# Edits to a minibinder against an IS110 family transposase

The target was an IS110 family transposase from Gammaproteobacteria.

Target sequence: MSKRKFRSTALQDVDWTNVREKLKNQPVVVAVDVAKIDFYATLMTPDRQMHVILRWKHPLQTRALVETLQAQLAGMNFVVVMEPTGTYGDPLLDLLHQARIPVYRAAPNRTNKAAELYDGVPSMHDAKACYVIGRLHRKITPSAGSSRRHSNAS

Starting binder sequence: MNYKEAYDLPLGLVTEELKKKADEAMQEFKARADEIDRQFEEGKISSEEELRKARKKAFMDAVRYLKSEIEKANQ

In silico complex, binder last:
């Protein structure tokens, strides 16, 4: 891995042919770093490698992001992981649900503690946040969809 | 107040003037959101539900302003 190679790419500039070739048939986690305006995400495979770091402007590009994931990752097993945001990610969450894309949430306390472990690399702040969110997701669901514990107090 | 209006904003703005207005509106939203978050940290907003409502209102105000500016530009 080369130094300082976690640069983000604007959503409209991504070379999806190259990205898809790197992803192959592997399950993909799309780990989203929720912000107020400048959102970032990485596409991560089970070996925890990041294959691209996307950036887009929320909300103006939020629909474009979701449509791009549907088009470019069509037929692949992928899920989205994002923190439970309290608000700023809700429009993205709503669109992902309407698109029937599985979404899992990372616990905010775990994200903060994991980010502290990666402190000391400021030039990688956006990549670090996406990476931490993706690493905290405990499993990438195979093609059959996730079965997190469903039995609640039933 | 649901988020449907945010979904319907056009992708990419056709003029530099609209892009500038959108950037300015979103920066004003960010400043307002930062203040709301500061008020929560300071205890002036005491509940998470009140926080969520304030954040959502700030966001949707910016969205509605942008929608209005886009509609004006298209006339």
């Amino acid at each position: 891995m080369s130094k300082r190679k976690f640069r983000s790419t604007a959503l409209q500039d991504v070379d999806w042919t190259n990205v898809r070739e790197k992803l192959k048939n592997q399950p993909v986690v799309v780990a989203v770093d929720v912000a107020k305006i400048d959102f970032y995400a990485t596409l991560m495979t089970p070996d925890r490698q990041m294959h691209v770091i996307l950036r887009w402007k929320h909300p103006l590009q939020t629909r474009a992001l979701v449509e791009t994931l549907q088009a470019q990752l069509a037929g692949m097993n992928f899920v989205v992981v994002m923190e439970p945001t309290g608000t700023y990610g809700d429009p993205l969450l709503d669109l992902l649900h309407q698109a029937r894309i599985p979404v899992y949430r990372a616990a905010p306390n775990r994200t903060n503690k994991a980010a502290e472990l990666y402190d000391g690399v400021p030039s990688m702040h956006d990549a670090k946040a996406c990476y931490v969110i993706g690493r905290l997701h405990r499993k990438i669901t195979p093609s059959a969809g996730s079965s997190r514990r469903h039995s609640n107090a039933s | 107040m649901n988020y449907k209006e945010a979904y319907d904003l056009p992708l990419g703005l056709v003029t530099e003037e609209l892009k500038k207005k959108a950037d300015e509106a979103m920066q004003e939203f960010k400043a307002r959101a930062d203040e709301i978050d500061r008020q929560f940290e300071e205890g002036k907003i005491s509940s998470e539900e009140e926080l969520r409502k304030a954040r959502k209102k700030a966001f949707m105000d910016a969205v509605r302003y942008l929608k209005s500016e886009i509609e004006k530009a298209n006339q």

All structures and binding outcomes described here were computed rather than measured.

## P10M

The P10M change was predicted to hurt binding severely. Pro10, in binder helix 1, had only grazed target Leu60, yet with methionine the binder could not be placed reliably. So marginal a contact hardly explained the loss; the rigid proline ring may have shaped the local backbone. The starting design remained the parent.

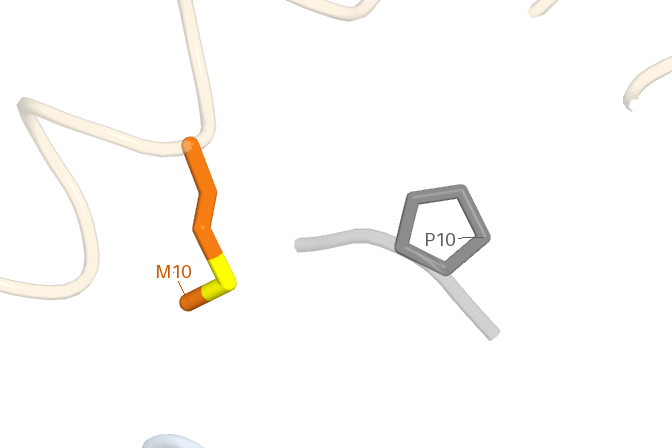
P10M overlaid on the parent's pose, with the old side chain gray and the new one orange; target residues, blue in close-ups, are too distant to appear. Here and below, any dashes link polar atoms that lie close in one sampled model; the discussion ignores those that don't recur across predictions.

## A6Y/L9I/L66A

Relative to the parent, A6Y/L9I/L66A made a poorer predicted binder and was discarded. In binder helix 1, Ala6 had brushed target Pro59 and Leu9 had rested against target Leu60, which Leu66 of binder helix 3 just reached. The variant had no dependable binding mode. Added bulk, altered branching or a new cavity could each have spoiled the fit around this nonpolar loop.

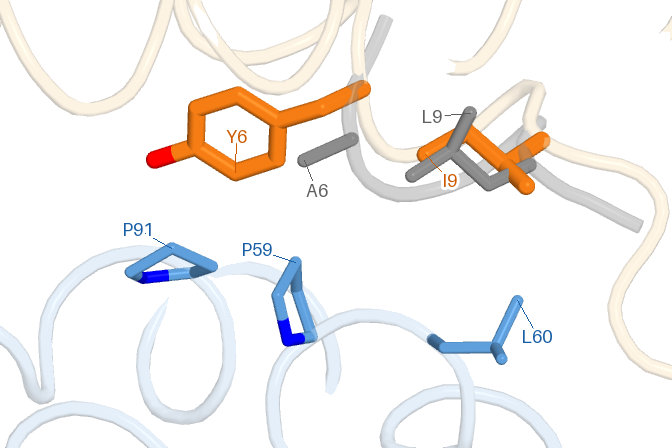
A6Y and L9I beside target Pro59, Leu60 and Pro91.

## Y3L

The Y3L variant was predicted to bind far less tightly than the parent and was dropped. Tyr3 of binder helix 1 had lain against target Asp90 and Pro91, whereas leucine left the binder's position uncertain. The shorter aliphatic side chain probably could not replace a broad ring across this target helix.

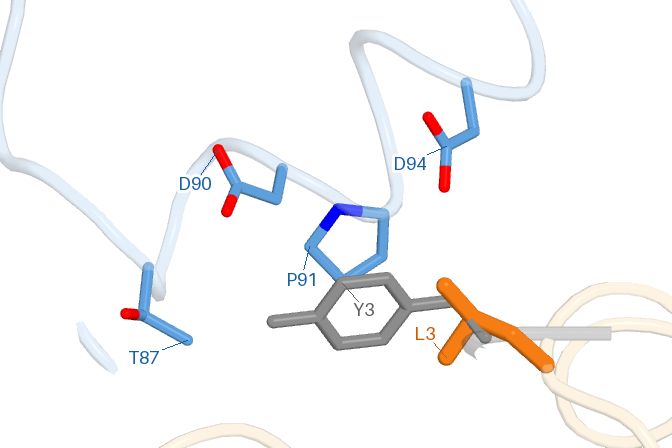
Y3L with target Thr87, Asp90, Pro91 and Asp94.

## F29W/R55Q

With F29W/R55Q, predicted binding moved upward. In binder helix 2, Trp29 kept the contacts of Phe29 with target Lys36, Ile37 and Tyr88. In binder helix 3, Arg55 had simply leaned on target Tyr88, while Gln55 lay against both Thr87 and Tyr88 and hydrogen-bonded to them, including to the Thr87 backbone. An amide suits these hydroxyl-bearing residues, and the larger indole may have covered its patch more fully, but neither edit was tested alone. This variant became the parent.

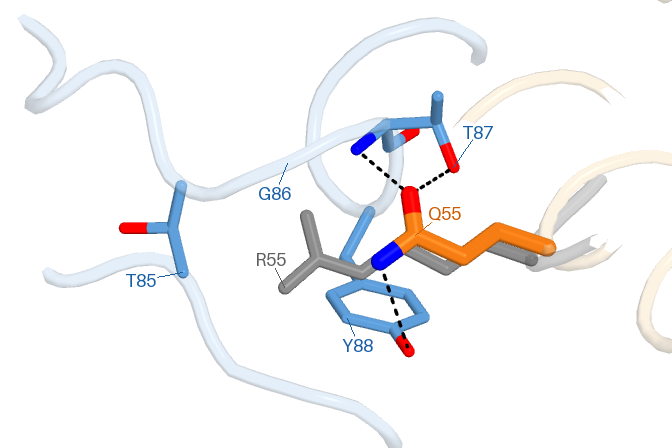
R55Q with target Thr85, Gly86, Thr87 and Tyr88.

## Y7F/Q55H/I70L

The Y7F/Q55H/I70L change weakened modelled binding and was not kept. Tyr7 of binder helix 1 had contacted target Asp94 and Leu95 and made a backbone hydrogen bond with Arg63. Phenylalanine instead sat against target His58, Pro59, Thr62, Pro91 and Leu95. Binder His55 still hydrogen-bonded to target Thr87 and Tyr88 but lost the backbone bond and packing at Thr87, perhaps because its ring was less adaptable than glutamine. Position 70, in binder helix 3, had no lasting contact either way. Binder Tyr3 gained packing with target Asp94, and binder Asp37 lost packing with target Tyr88. No single edit could be blamed.

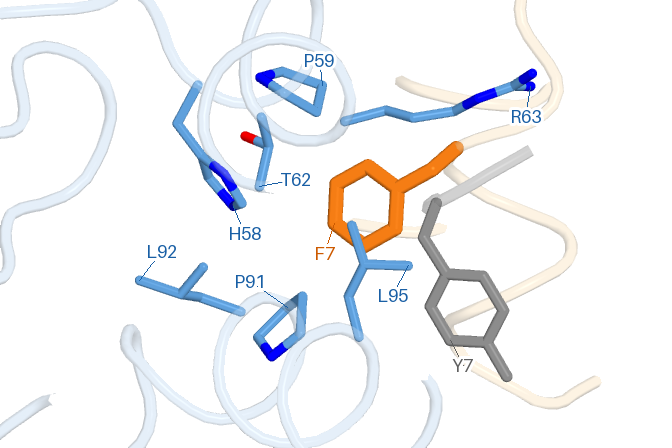
Y7F among target His58, Pro59, Thr62, Arg63, Pro91, Leu92 and Leu95.

## W29D

Compared with the parent, W29D gave a much poorer predicted binder and was rejected. Binder Trp29 had covered target Lys36, Ile37 and Tyr88; aspartate yielded no trustworthy complex. Since phenylalanine and tryptophan had both made these contacts, the site appeared to need a large nonpolar surface, which a small carboxylate lacks.

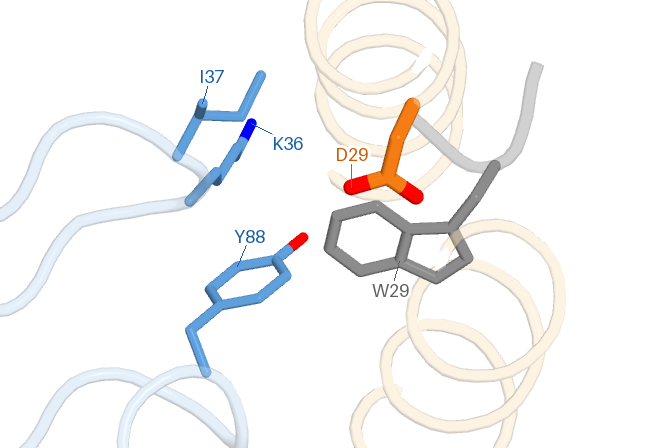
W29D facing target Lys36, Ile37 and Tyr88.

## Q27I

The Q27I variant was computed to bind much less tightly than the parent, which was retained. Glutamine and isoleucine at this position in binder helix 2 both merely skimmed target Ile37, so the contacts did not explain the drop. A β-branched, nonpolar residue may have suited this part of the helix poorly.

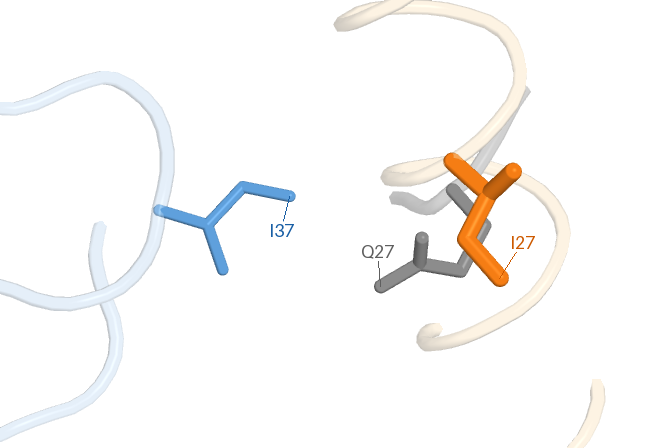
Q27I near target Ile37.

## A33D

Predicted binding fell steeply with A33D, and the edit was set aside. Ala33 of binder helix 2 had nestled against target Lys36 and Tyr88, and the variant could not be positioned with confidence. Although lysine offered a complementary charge, the space that held a methyl group was probably too tight or too sheltered from water for aspartate.

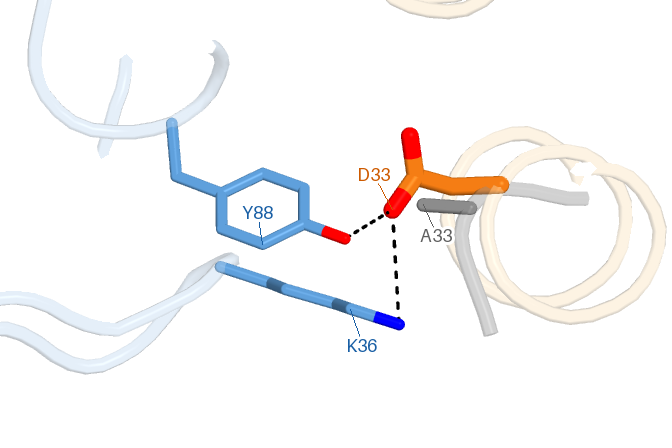
A33D beside target Lys36 and Tyr88.

## I70W

The I70W change was predicted to be neutral for binding. Neither side chain at this position in binder helix 3 engaged the target consistently, which may be why the extra bulk was tolerated. Binder Phe59 lost its contact with target His58 at no evident cost. The parent was unchanged.

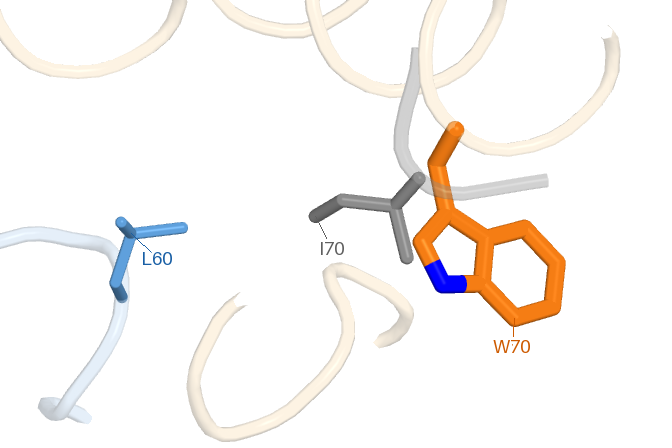
I70W with target Leu60.

## K44N

Relative to the parent, K44N made a roughly equivalent predicted binder and was not adopted. Lys44 lay in a binder loop without persistent target contact, as did Asn44, suggesting that the positive charge there contributed little.

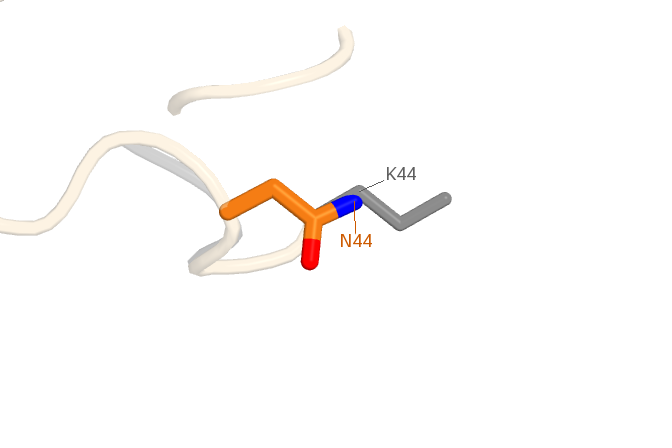
K44N, with the parent overlaid on the variant's pose and no target residue near enough to draw.

## Q27D/K30R

The Q27D/K30R variant was expected to bind less tightly than the parent and was discarded. Binder Asp27, like Gln27, scarcely reached target Ile37. Lys30, also in binder helix 2, had rested on target Lys36 and Ile37; arginine kept Ile37, left Lys36 and formed a salt bridge with target Asp38. Binder Asp37 also lost its packing against target Tyr88. The new ion pair may not have repaid the lost packing, or aspartate may have weakened the helix.

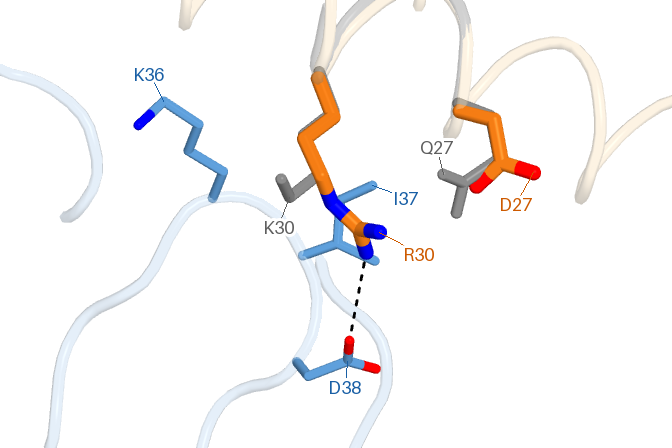
K30R and Q27D with target Lys36, Ile37 and Asp38.

## A22G

For A22G, the direction of predicted binding was downward, and the parent stood. Ala22 of binder helix 2 had lightly touched target Leu60, while glycine made no stable contact. Removing the methyl group may have cost a little packing, and the flexibility of glycine may also have loosened the helix.

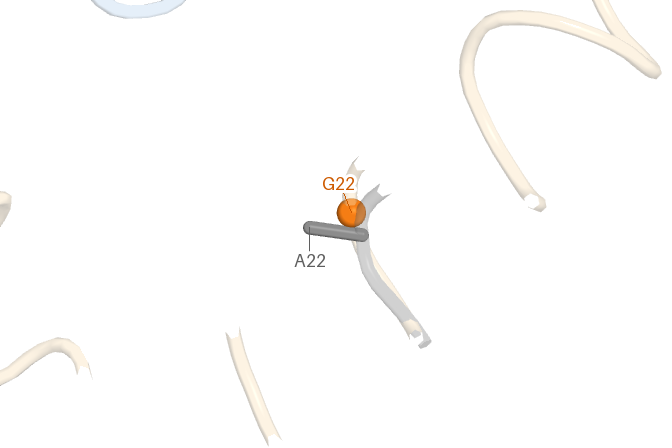
A22G, with the parent overlaid on the variant's pose and no target residue within drawing range.

## V14K

The V14K change helped predicted binding. Neither valine nor lysine at this binder loop position held a steady contact with the target, so the contacts offered no explanation. A charged side chain may simply have suited the loop better. The variant, which also carried F29W/R55Q, became the parent.

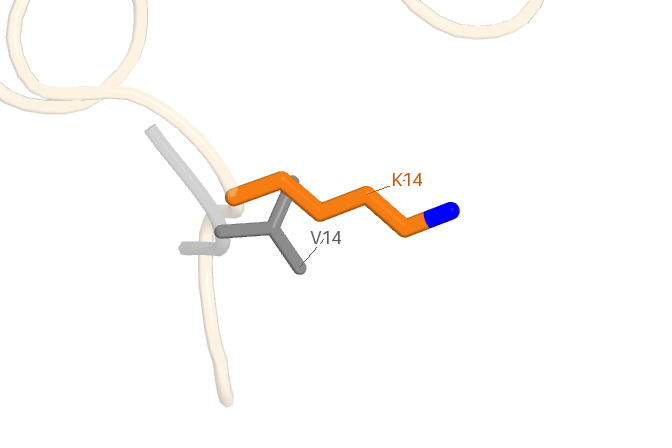
V14K, with no target residue close enough to be shown.

## F59H

Against the new parent, F59H made a far poorer predicted binder and was dropped. Phe59 of binder helix 3 had contacted target His58, Pro59 and Pro91, bridging a loop and a helix, whereas histidine gave no reliable placement. Proline rings pack well against aromatic faces, and the smaller, more polar imidazole was probably an inadequate substitute.

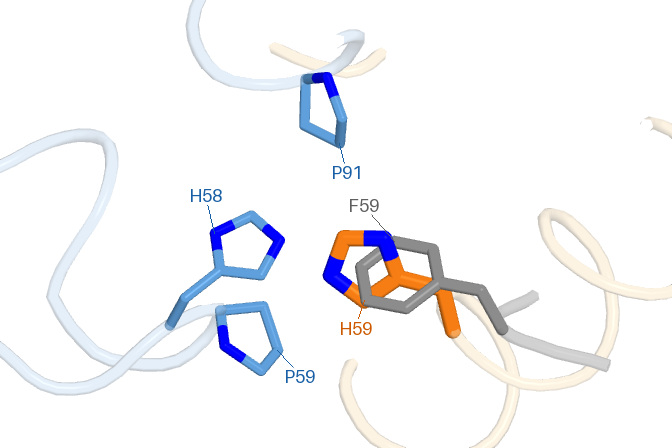
F59H among target His58, Pro59 and Pro91.

## Y7L/Q27R/R52E

The Y7L/Q27R/R52E variant was predicted to bind more tightly than the parent and replaced it. Binder Tyr7 had hydrogen-bonded to target Asp94 and Gln98, made a backbone hydrogen bond with Arg63, and lain against Asp94 and Leu95. Leucine gave up those bonds and settled against target Thr62 and Leu95. Binder Arg27, like Gln27, only brushed target Ile37. In binder helix 3, Glu52 kept the contact of Arg52 with target Thr87 but lost the salt bridge to Asp90.

Elsewhere, binder Tyr3 gained packing with target Asp94, and binder Pro10 and Met26 with target Leu60, while binder Leu11 and Phe59 parted from target Ala64 and His58, respectively. A closer nonpolar fit may have outweighed the lost polar bonds, although the share of each edit was unresolved.

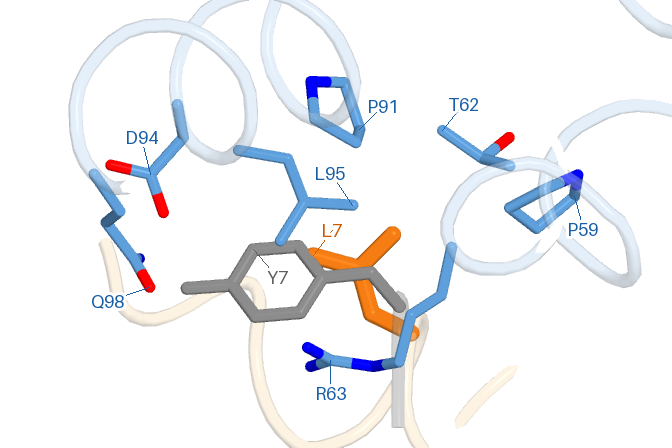
Y7L with target Pro59, Thr62, Arg63, Pro91, Asp94, Leu95 and Gln98.

## L7Y/W29F/D37E

With L7Y/W29F/D37E, predicted binding moved sharply downward, and the parent was kept. Binder Tyr7 retained the contacts of leucine with target Thr62 and Leu95, added Arg63, Pro91 and Asp94, and hydrogen-bonded to Asp94 and Gln98. Binder Phe29 met the same target residues as Trp29. In binder helix 2, Glu37 preserved the salt bridge to target Lys36 but lost the hydrogen bond and packing that aspartate had made with Tyr88. The longer acid, the smaller ring at 29 or the bulkier residue at 7 could each have contributed.

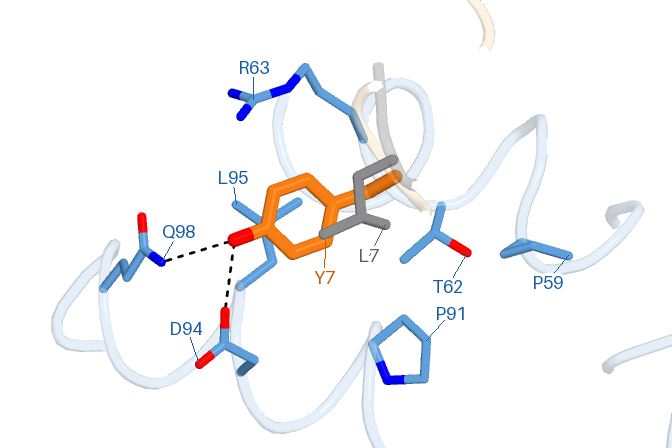
L7Y with target Pro59, Thr62, Arg63, Pro91, Asp94, Leu95 and Gln98.

## Final design and target preferences

The best design carried Y7L/V14K/Q27R/F29W/R52E/R55Q. It was predicted to bind far better than the starting design, with a confidently modelled interface.

Final binder sequence: MNYKEALDLPLGLKTEELKKKADEAMREWKARADEIDRQFEEGKISSEEELEKAQKKAFMDAVRYLKSEIEKANQ

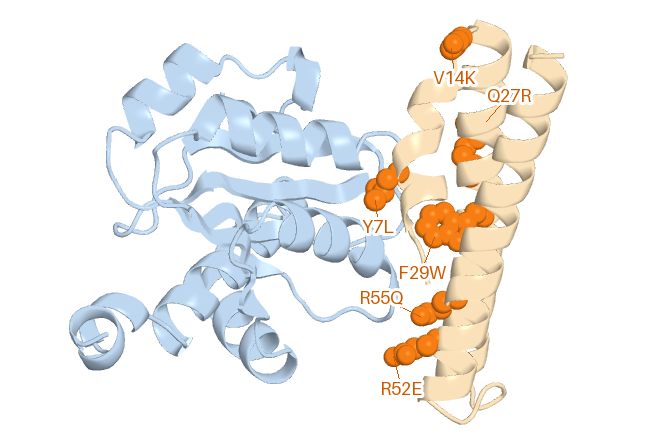
The final complex, with the target pale blue, the binder pale orange and the side chains that differ from the start as orange spheres.

The predictions favored nonpolar coverage of the target surface around Pro59, Leu60, Pro91 and Leu95. On the binder, this meant aromatic Tyr3 and Phe59, supported by Leu7, Leu9, Pro10, Leu13 and Met26, with Asp8 forming a salt bridge to target Arg63.

At target Lys36, Ile37 and Tyr88, they favored a large aromatic residue at binder position 29, a small one at 33 and the retained Lys30. Binder Asp34 and Asp37 paired with target Lys36, and binder Asp37 also hydrogen-bonded to target Tyr88. The amide of binder Gln55 engaged target Thr87 and Tyr88. Support for binder Leu7, Arg27, Glu52, Gln55 and tryptophan over phenylalanine at 29 came only from combined edits, whereas Lys14 helped alone despite lacking a stable contact.

The predictions disfavored aspartate at binder positions 29 and 33, leucine at 3 and histidine at 59. They also penalized methionine at 10, glycine at 22 and isoleucine at 27, where contacts had been marginal and the binder's own shape may have mattered. Added hydrogen bonds or salt bridges did not guarantee better predicted binding, and variants that gave up packing against target Tyr88 fared worse.